# Design review: a nanobody against YhfA

Target, protein YhfA from Chloroflexota (possibly a single domain of it): MSEHIKSAHLVWEGKGLAFRAIGGSGYQIRFDNPPGPGSASPMELVAFASAGCTASDVISILQKKQQQVVEFEVNVLGIRAAEHPQVFTEIDLEFVFTGHQIDPKAVERSIELSLTKYCSVNLMLEKAVKIKHRYRIIEVEAV

Starting binder, a VHH nanobody: DVQLVESGGGLVQPGGSLRLSCAASESLFSARAWAWYRQGPGEQRELVAVITAGDTTRYADSVKGRFTISRDNAKNMVYLLMSNLRPEDTAVYYCNRIRREPWGQGTQVTVSS

Predicted starting complex, target first:
Amino acid sequence: MSEHIKSAHLVWEGKGLAFRAIGGSGYQIRFDNPPGPGSASPMELVAFASAGCTASDVISILQKKQQQVVEFEVNVLGIRAAEHPQVFTEIDLEFVFTGHQIDPKAVERSIELSLTKYCSVNLMLEKAVKIKHRYRIIEVEAV
Amino acid sequence: DVQLVESGGGLVQPGGSLRLSCAASESLFSARAWAWYRQGPGEQRELVAVITAGDTTRYADSVKGRFTISRDNAKNMVYLLMSNLRPEDTAVYYCNRIRREPWGQGTQVTVSS
């Protein structure tokens, strides 16, 4: 029962639109509107969740495939509807790999497996948001 | 959003040593891999050394055993310690996030016989 539940607790700071939040893991974050260096907006967290969930799957799969990844990053763009309440209509994920002889087919397979089978966040979001992806591989010269 | 300032170059005799420094204005410095490149007169820029976020290092064969790349995450600095320098090491040296814009102006190393 508890293994199927995620929890969070938010407390209003008593002024403005700021909240302190703590997740079930104990990790703390601050919400605000507008967000700043020490706070996030809810829509930013949706973008983080989309990218973070798939990125974790991808790097795990590539490590199992013994791909020599030197650096890995994900760029996320969330496109909002023009009309209120300006929901995400599209999330564009760009996966950027830097490494030694990374196999493009392994990259493509890892992204496909995440987006179709393992990433609970994007499988949930895709029911309302178009999830697009692309990748690029930067080769570190042989030394 | 990234600024790179290389320093520490100069004129040195064969067999000498120099330590190059790179100040990198990068908000995610500790999570990045960093590299040194060099470009000799009329030559293409070539990779010299790489250090990963996990501190694994790799070197071009021409410098292996003579050069050491290192990093200081607290100061956002990348270093290249060059020992037993040879005339063919003469070049402008650049630090970089592995073939990403922007590039710094580099620092000149001249090994004069």
């Amino acid at each position: 029962m508890s293994e199927h539940i995620k929890s969070a607790h938010l407390v209003w700071e008593g002024k403005g639109l700021a909240f302190r939040a703590i997740g079930g893991s104990g990790y703390q974050i601050r919400f605000d509107n507008p967000p700043g260096p020490g706070s996030a907006s809810p829509m930013e967290l949706v973008a983080f969740a989309s990218a973070g969930c798939t990125a974790s799957d991808v790097i795990s799969i590539l490590q199992k495939k013994q791909q020599q990844v030197v650096e890995f990053e994900v760029n996320v763009l969330g496109i909002r509807a023009a009309e209120h309440p300006q929901v995400f209509t599209e999330i564009d994920l760009e996966f950027v790999f830097t490494g030694h002889q990374i196999d493009p087919k392994a990259v493509e397979r890892s992204i496909e497996l995440s987006l179709t089978k393992y990433c609970s966040v994007n499988l949930m979001l895709e029911k309302a948001v178009k999830i697009k992806h692309r990748y690029r591989i930067i080769e570190v010269e042989a030394v | 959003d990234v600024q790179l300032v290389e320093s520490g170059g100069g004129l040195v005799q064969p067999g000498g040593s120099l330590r190059l420094s790179c100040a990198a204005s990068e908000s995610l410095f500790s999570a990045r891999a960093w590299a040194w490149y060099r470009q000799g007169p009329g030559e293409q820029r070539e990779l010299v050394a790489v250090i990963t976020a996990g501190d694994t290092t790799r070197y071009a064969d021409s410098v292996k055993g003579r050069f050491t790349i290192s990093r200081d995450n607290a100061k956002n600095m990348v270093y290249l310690l060059m020992s037993n320098l040879r005339p063919e090491d003469t070049a402008v040296y650049y630090c970089n996030r592995i073939r990403r814009e922007p590039w710094g102006q580099g620092t000149q190393v001249t090994v004069s016989s």

The site comprised the target's strand residues V70, E71, E73, T98, I138 and E139, and loop residues V69, H100, V140, E141 and V143. Initially, binder R32, R97 and R100 formed salt bridges with target E71 and E73, and binder R99 with target E141. Numbering is sequential along each chain, rather than by antibody convention.

All structures and binding outcomes here were computed, and none was measured in an assay. Mutations always refer to the binder, and the baseline is the best design so far.

## 1. T52K+R58Q+I98V+R99V

Following T52K+R58Q+I98V+R99V, the binder was predicted to bind more tightly than the starting design. In CDR2, K52 rested against target V70, which threonine had only grazed, and Q58 traded contact with target V143 for a hydrogen bond to target H100. In CDR3, V98 kept isoleucine's contacts with target T98 and V140, while V99 exchanged the salt bridge to target E141 for packing against I138 and V140. Better nonpolar coverage may explain the gain, though no mutation was isolated. This became the baseline.

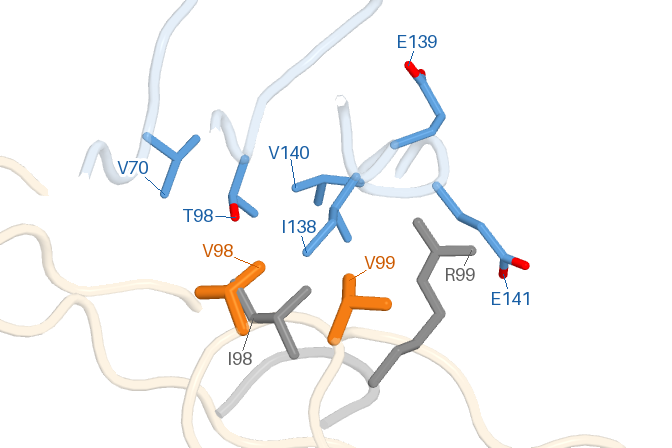
I98V+R99V near target T98, I138, V140 and E141, with old side chains gray, new ones orange and target residues blue. These views use one predicted model apiece and draw its polar contacts as dashes; the description keeps to bonds found in a majority of the models.

## 2. A33S+Q58G+V99G+R100G

The predicted outcome of A33S+Q58G+V99G+R100G was a large loss of binding. The glycines removed the hydrogen bond to target H100, most packing against I138 and V140, and the arginine's links to E71, E73 and T98. Binder K52 also left target V70. New contacts, including a hydrogen bond from CDR1's S33 to the target V70 backbone, apparently could not compensate.

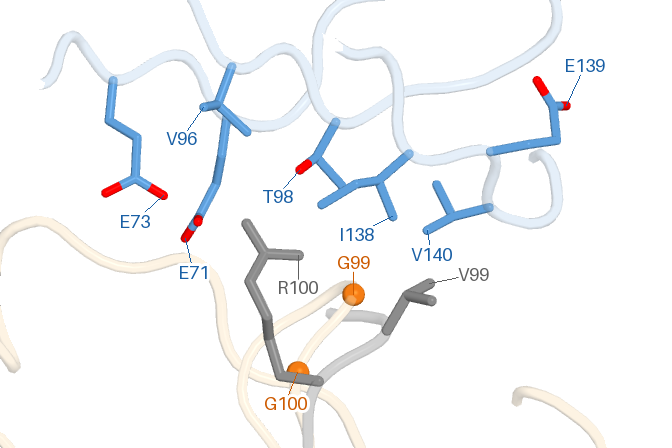
V99G+R100G beside target E71, E73, T98, I138 and V140.

## 3. R32Q

Scoring R32Q suggested essentially unchanged binding. This CDR1 position gave up a salt bridge to target E73 and lay against E71 instead. Its charge seemed dispensable, perhaps because binder R97 and R100 already paired with those glutamates. The baseline stood.

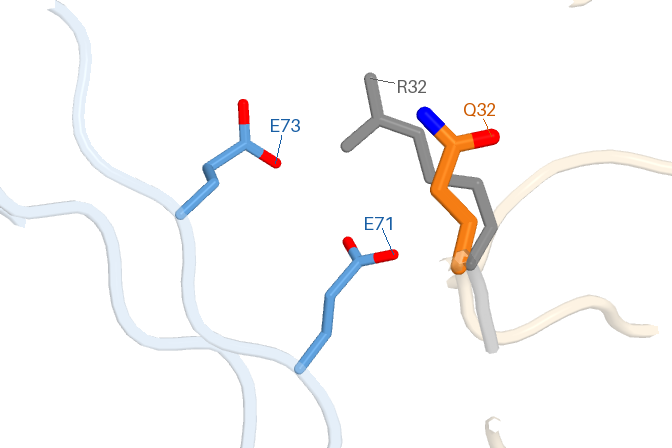
R32Q beside target E71 and E73.

## 4. R32H+K52V+Y59M+R100M

For predicted binding, R32H+K52V+Y59M+R100M was very harmful. No reliable pose emerged, so the new contacts were unknown. Methionine could not reproduce binder R100's salt bridges to target E71 and E73, a plausible cause, but position 32's bridge and position 52's contact with target V70 were also at stake.

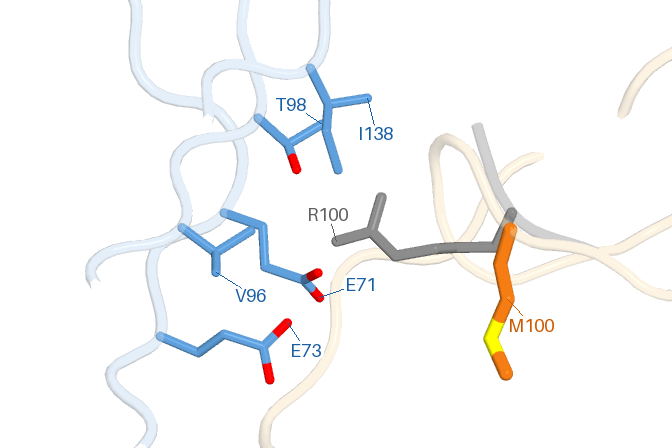
R100M overlaid on the earlier pose, near target E71, E73 and T98.

## 5. A33P+Q58W+Y59M+R97F

The modelled interaction of the A33P+Q58W+Y59M+R97F variant was far weaker than the baseline's, and its placement was uncertain. Phenylalanine removed the CDR3 charge that had paired with target E71 and E73. Proline, lacking a backbone NH, may also have disturbed binder A33's backbone hydrogen bond to target E71.

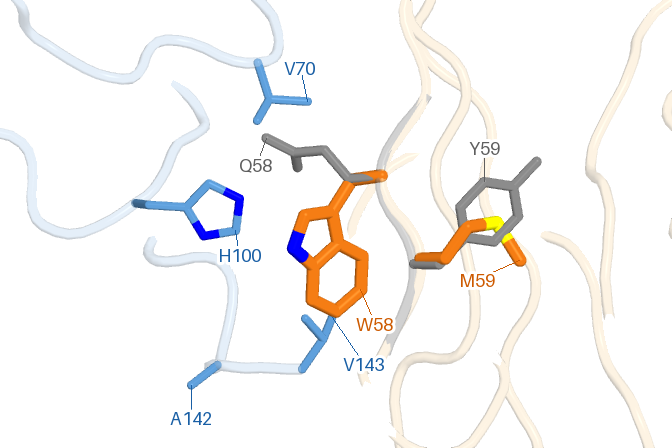
Q58W+Y59M overlaid on the earlier pose, near target H100 and V143.

## 6. Q58R+Y59I

With Q58R+Y59I in place, predicted binding was about the same as for the baseline. Binder R58 lay against target V143 instead of hydrogen bonding to H100, possibly an even trade. I59, also in CDR2, only brushed target V143, as tyrosine had. The pair was not kept.

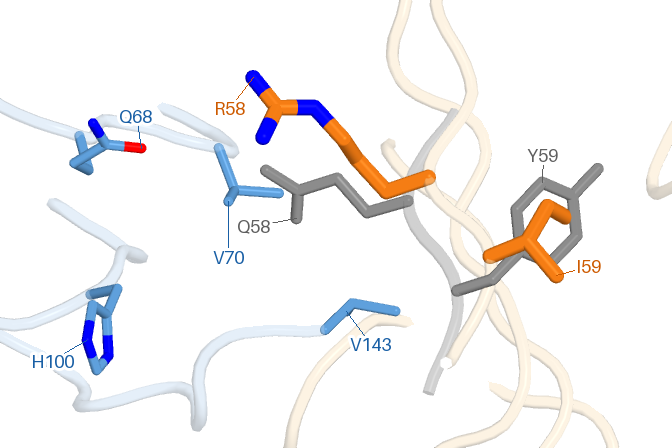
Q58R+Y59I near target H100 and V143.

## 7. Q58L+Y59W+V98I+R100Q

Following Q58L+Y59W+V98I+R100Q, the binder was expected to bind much less tightly, and it could not be placed reliably. Leucine could not make glutamine's hydrogen bond to target H100, and Q100 lacked the charge to pair with target E71 and E73. Either change could have contributed.

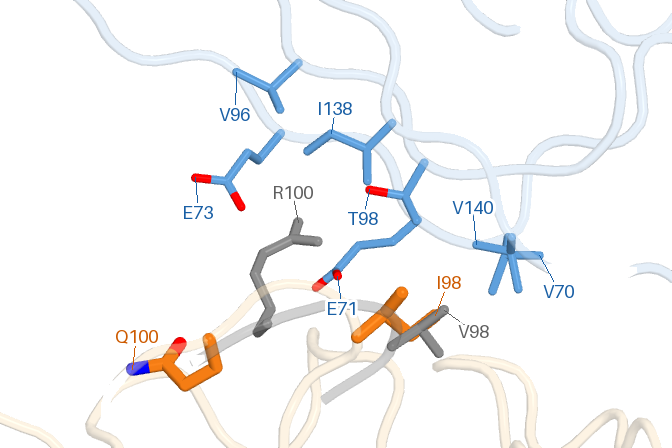
V98I+R100Q near target E71, E73, T98 and V140.

## 8. R32Q+Y59I

The predicted outcome of R32Q+Y59I was an improvement in binding. Q32 again replaced the bridge to target E73 with contact against E71, and I59 remained at the fringe of target V143. R32Q alone had been neutral, so Y59I appeared to help in this combination, although the contacts did not show why. Both entered the baseline.

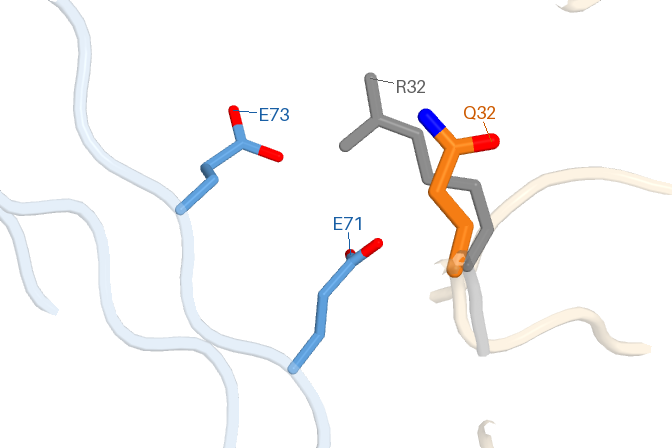
R32Q next to target E71 and E73.

## 9. A33S+Q58R

Scoring A33S+Q58R suggested far poorer binding, with no dependable pose. Binder A33 had made a backbone hydrogen bond to target E71, and Q58 had engaged target H100 and V143. Since design 6 tolerated R58, suspicion fell on the more polar serine, though it was never tested alone.

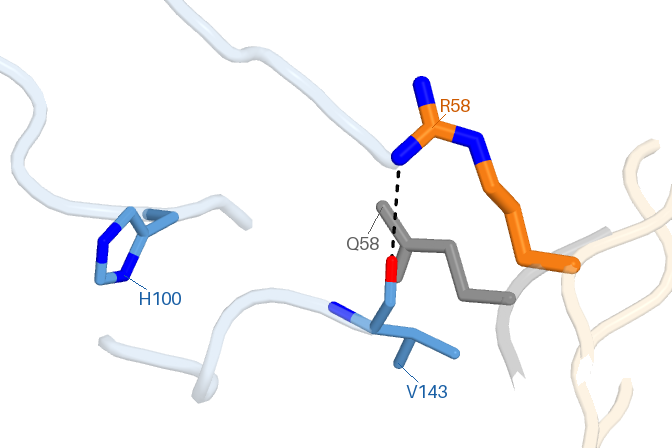
Q58R near target H100 and V143.

## 10. R100K

For predicted binding, R100K was harmful. Lysine kept the salt bridge to target E73 but lost the one to E71 and the hydrogen bond to T98. Charge alone was apparently insufficient: arginine's broad guanidinium group can reach several partners at once more readily than lysine's amine.

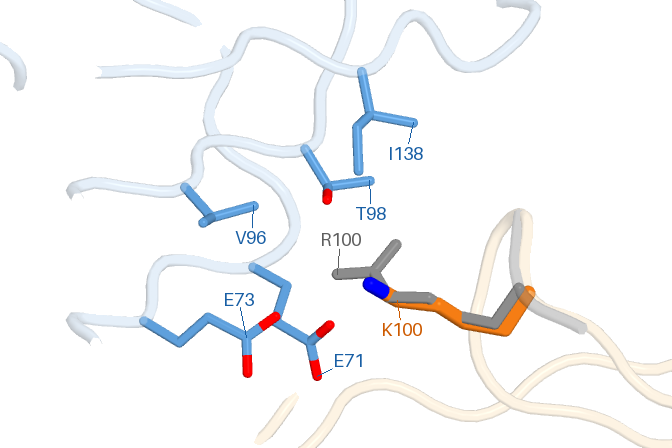
R100K beside target E71, E73 and T98.

## 11. K52R

The modelled interaction of the K52R variant lost strength against the baseline. Arginine stayed against target V70 and added a hydrogen bond to the V69 backbone. The contacts did not explain the loss, but showed that an extra hydrogen bond need not improve a prediction.

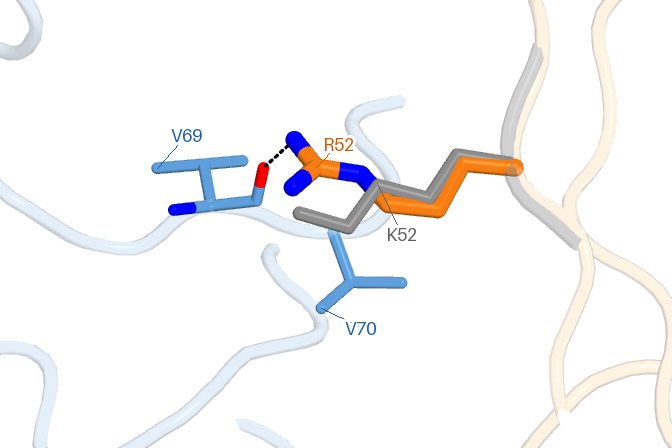
K52R beside target V69 and V70.

## 12. R100Q

With R100Q in place, predicted binding was far weaker than for the baseline, and no trustworthy pose remained. This single mutation isolated the arginine that had linked target E71, E73 and T98. Neutral glutamine cost more than lysine had, suggesting that both charge and geometry mattered.

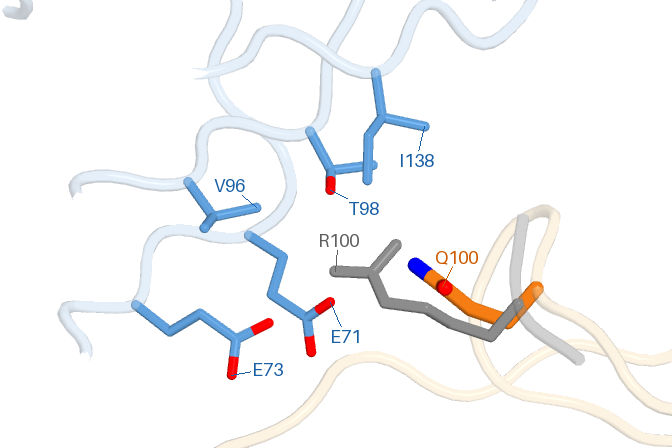
R100Q near target E71, E73 and T98.

## 13. Q32Y+A33S+I59Y+V99N

Following Q32Y+A33S+I59Y+V99N, the binder was predicted to bind much less tightly, with an unresolved pose. Polar asparagine probably suited target I138 and V140 less well than valine had. However, the design also altered both CDR1 residues beside target E71 and undid Y59I, leaving the cause open.

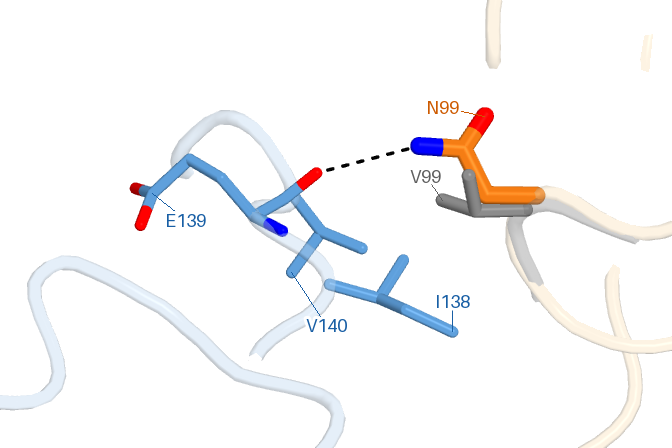
V99N near target I138, E139 and V140.

## 14. V50W+K52R+R97S+R100H

The predicted outcome of V50W+K52R+R97S+R100H was a large loss of binding, without a credible pose. Serine and mostly neutral histidine replaced the CDR3 arginines that had bridged target E71 and E73, a likely cause. K52R had already been unfavorable alone, and the effect of tryptophan near target V70 could not be separated.

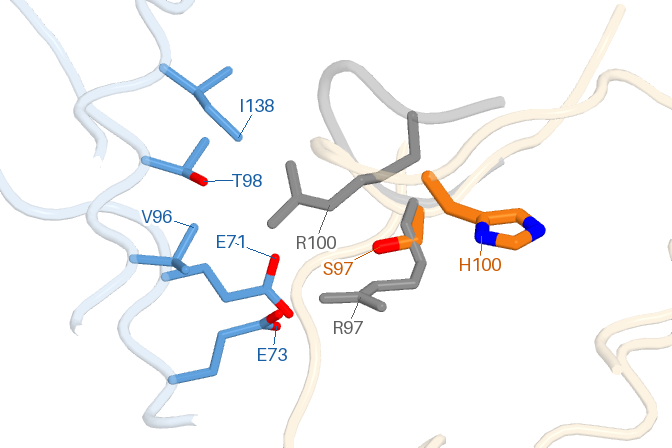
R97S+R100H overlaid on the earlier pose, near target E71, E73 and T98.

## 15. Q32R+Q58L+I59M+R97Y

Scoring Q32R+Q58L+I59M+R97Y suggested far poorer binding and gave no clear placement. Tyrosine could not form binder R97's salt bridges to target E71 and E73, and L58 could not hydrogen bond to target H100. Restoring arginine at position 32 did not rescue the combination.

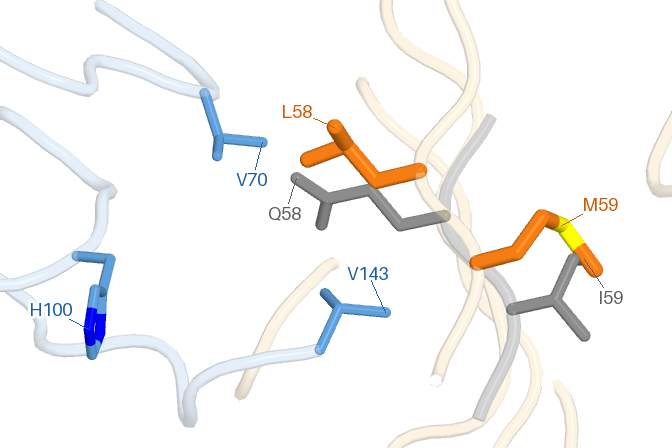
Q58L+I59M near target V70, H100 and V143.

## 16. V50L

For predicted binding, V50L was beneficial. This CDR2 valine had only skimmed target V70 and V143, whereas the longer leucine settled against V70. Binder V98 also gained contact with target V70, and Q58 fitted more closely against target H100, suggesting a snugger interface overall. This became the baseline.

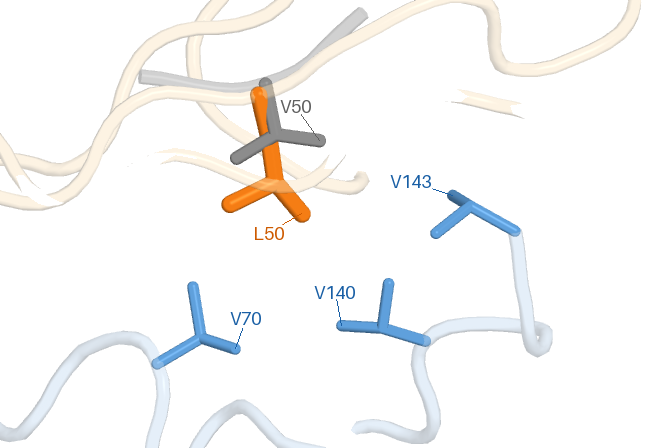
V50L near target V70, V140 and V143.

## 17. Q58R+R97E

The modelled interaction of the Q58R+R97E variant was far weaker than the baseline's, and its pose was uncertain. E97 put a negative charge where arginine had paired with target E71 and E73, making repulsion a likely explanation. Replacing binder Q58, which had engaged target H100, may have added to the loss.

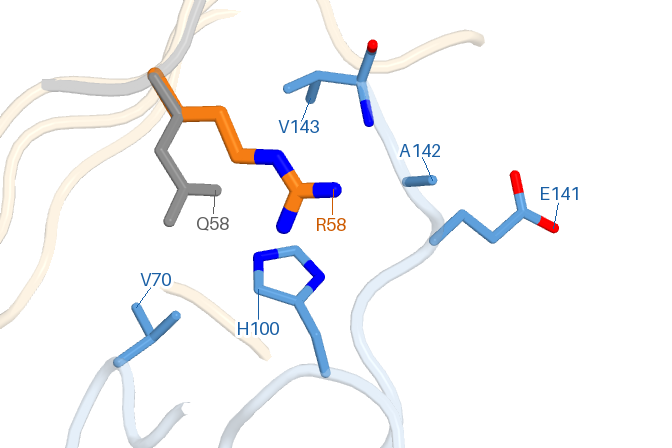
Q58R overlaid on the earlier pose, near target H100 and V143.

## 18. Q32Y+K52W+I59V+R100H

With Q32Y+K52W+I59V+R100H in place, predicted binding was far weaker, and no reliable complex emerged. Histidine was unlikely to sustain binder R100's links to target E71, E73 and T98. The bulky aromatics may also have crowded target E71 and V70, which Q32 and K52 had touched.

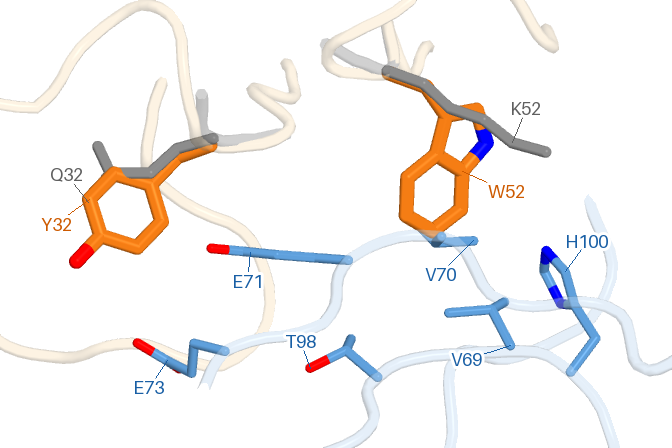
Q32Y+K52W overlaid on the earlier pose, near target V69, V70, E71 and E73.

## What this target wants from a binder

Design 16 was the best overall, with a confidently modelled interface and far better predicted binding than the start. It carried R32Q+V50L+T52K+R58Q+Y59I+I98V+R99V.

Final sequence: DVQLVESGGGLVQPGGSLRLSCAASESLFSAQAWAWYRQGPGEQRELVALIKAGDTTQIADSVKGRFTISRDNAKNMVYLLMSNLRPEDTAVYYCNRVVREPWGQGTQVTVSS

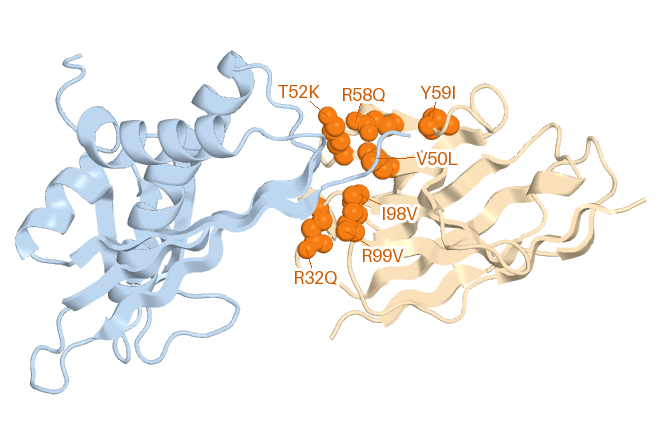
The final complex, with the target pale blue, the binder pale orange and side chains that differ from the start as orange spheres.

The predictions favored arginines at binder positions 97 and 100, facing target E71 and E73. The evidence was firmest for R100, which also hydrogen bonded to target T98 and for which even lysine fell short. Every design replacing R97 fared far worse, but always with other mutations present. Position 32 needed no charge and accepted glutamine.

Beside those glutamates, the predictions favored modest aliphatic side chains over the target's nonpolar surface: L50 against V70, V98 against V70 and V140, and V99 against I138 and V140. Only leucine's benefit was isolated. Binder A33 and K52 also covered target V70, framework L47 met target V143, and Q58 hydrogen bonded to target H100. I59 was retained without a clear structural explanation.

The predictions argued against losing either arginine at 97 or 100 and against arginine at 52. More tentatively, since these came only in combinations, they disfavored serine or proline at 33 and glycine or asparagine at 99.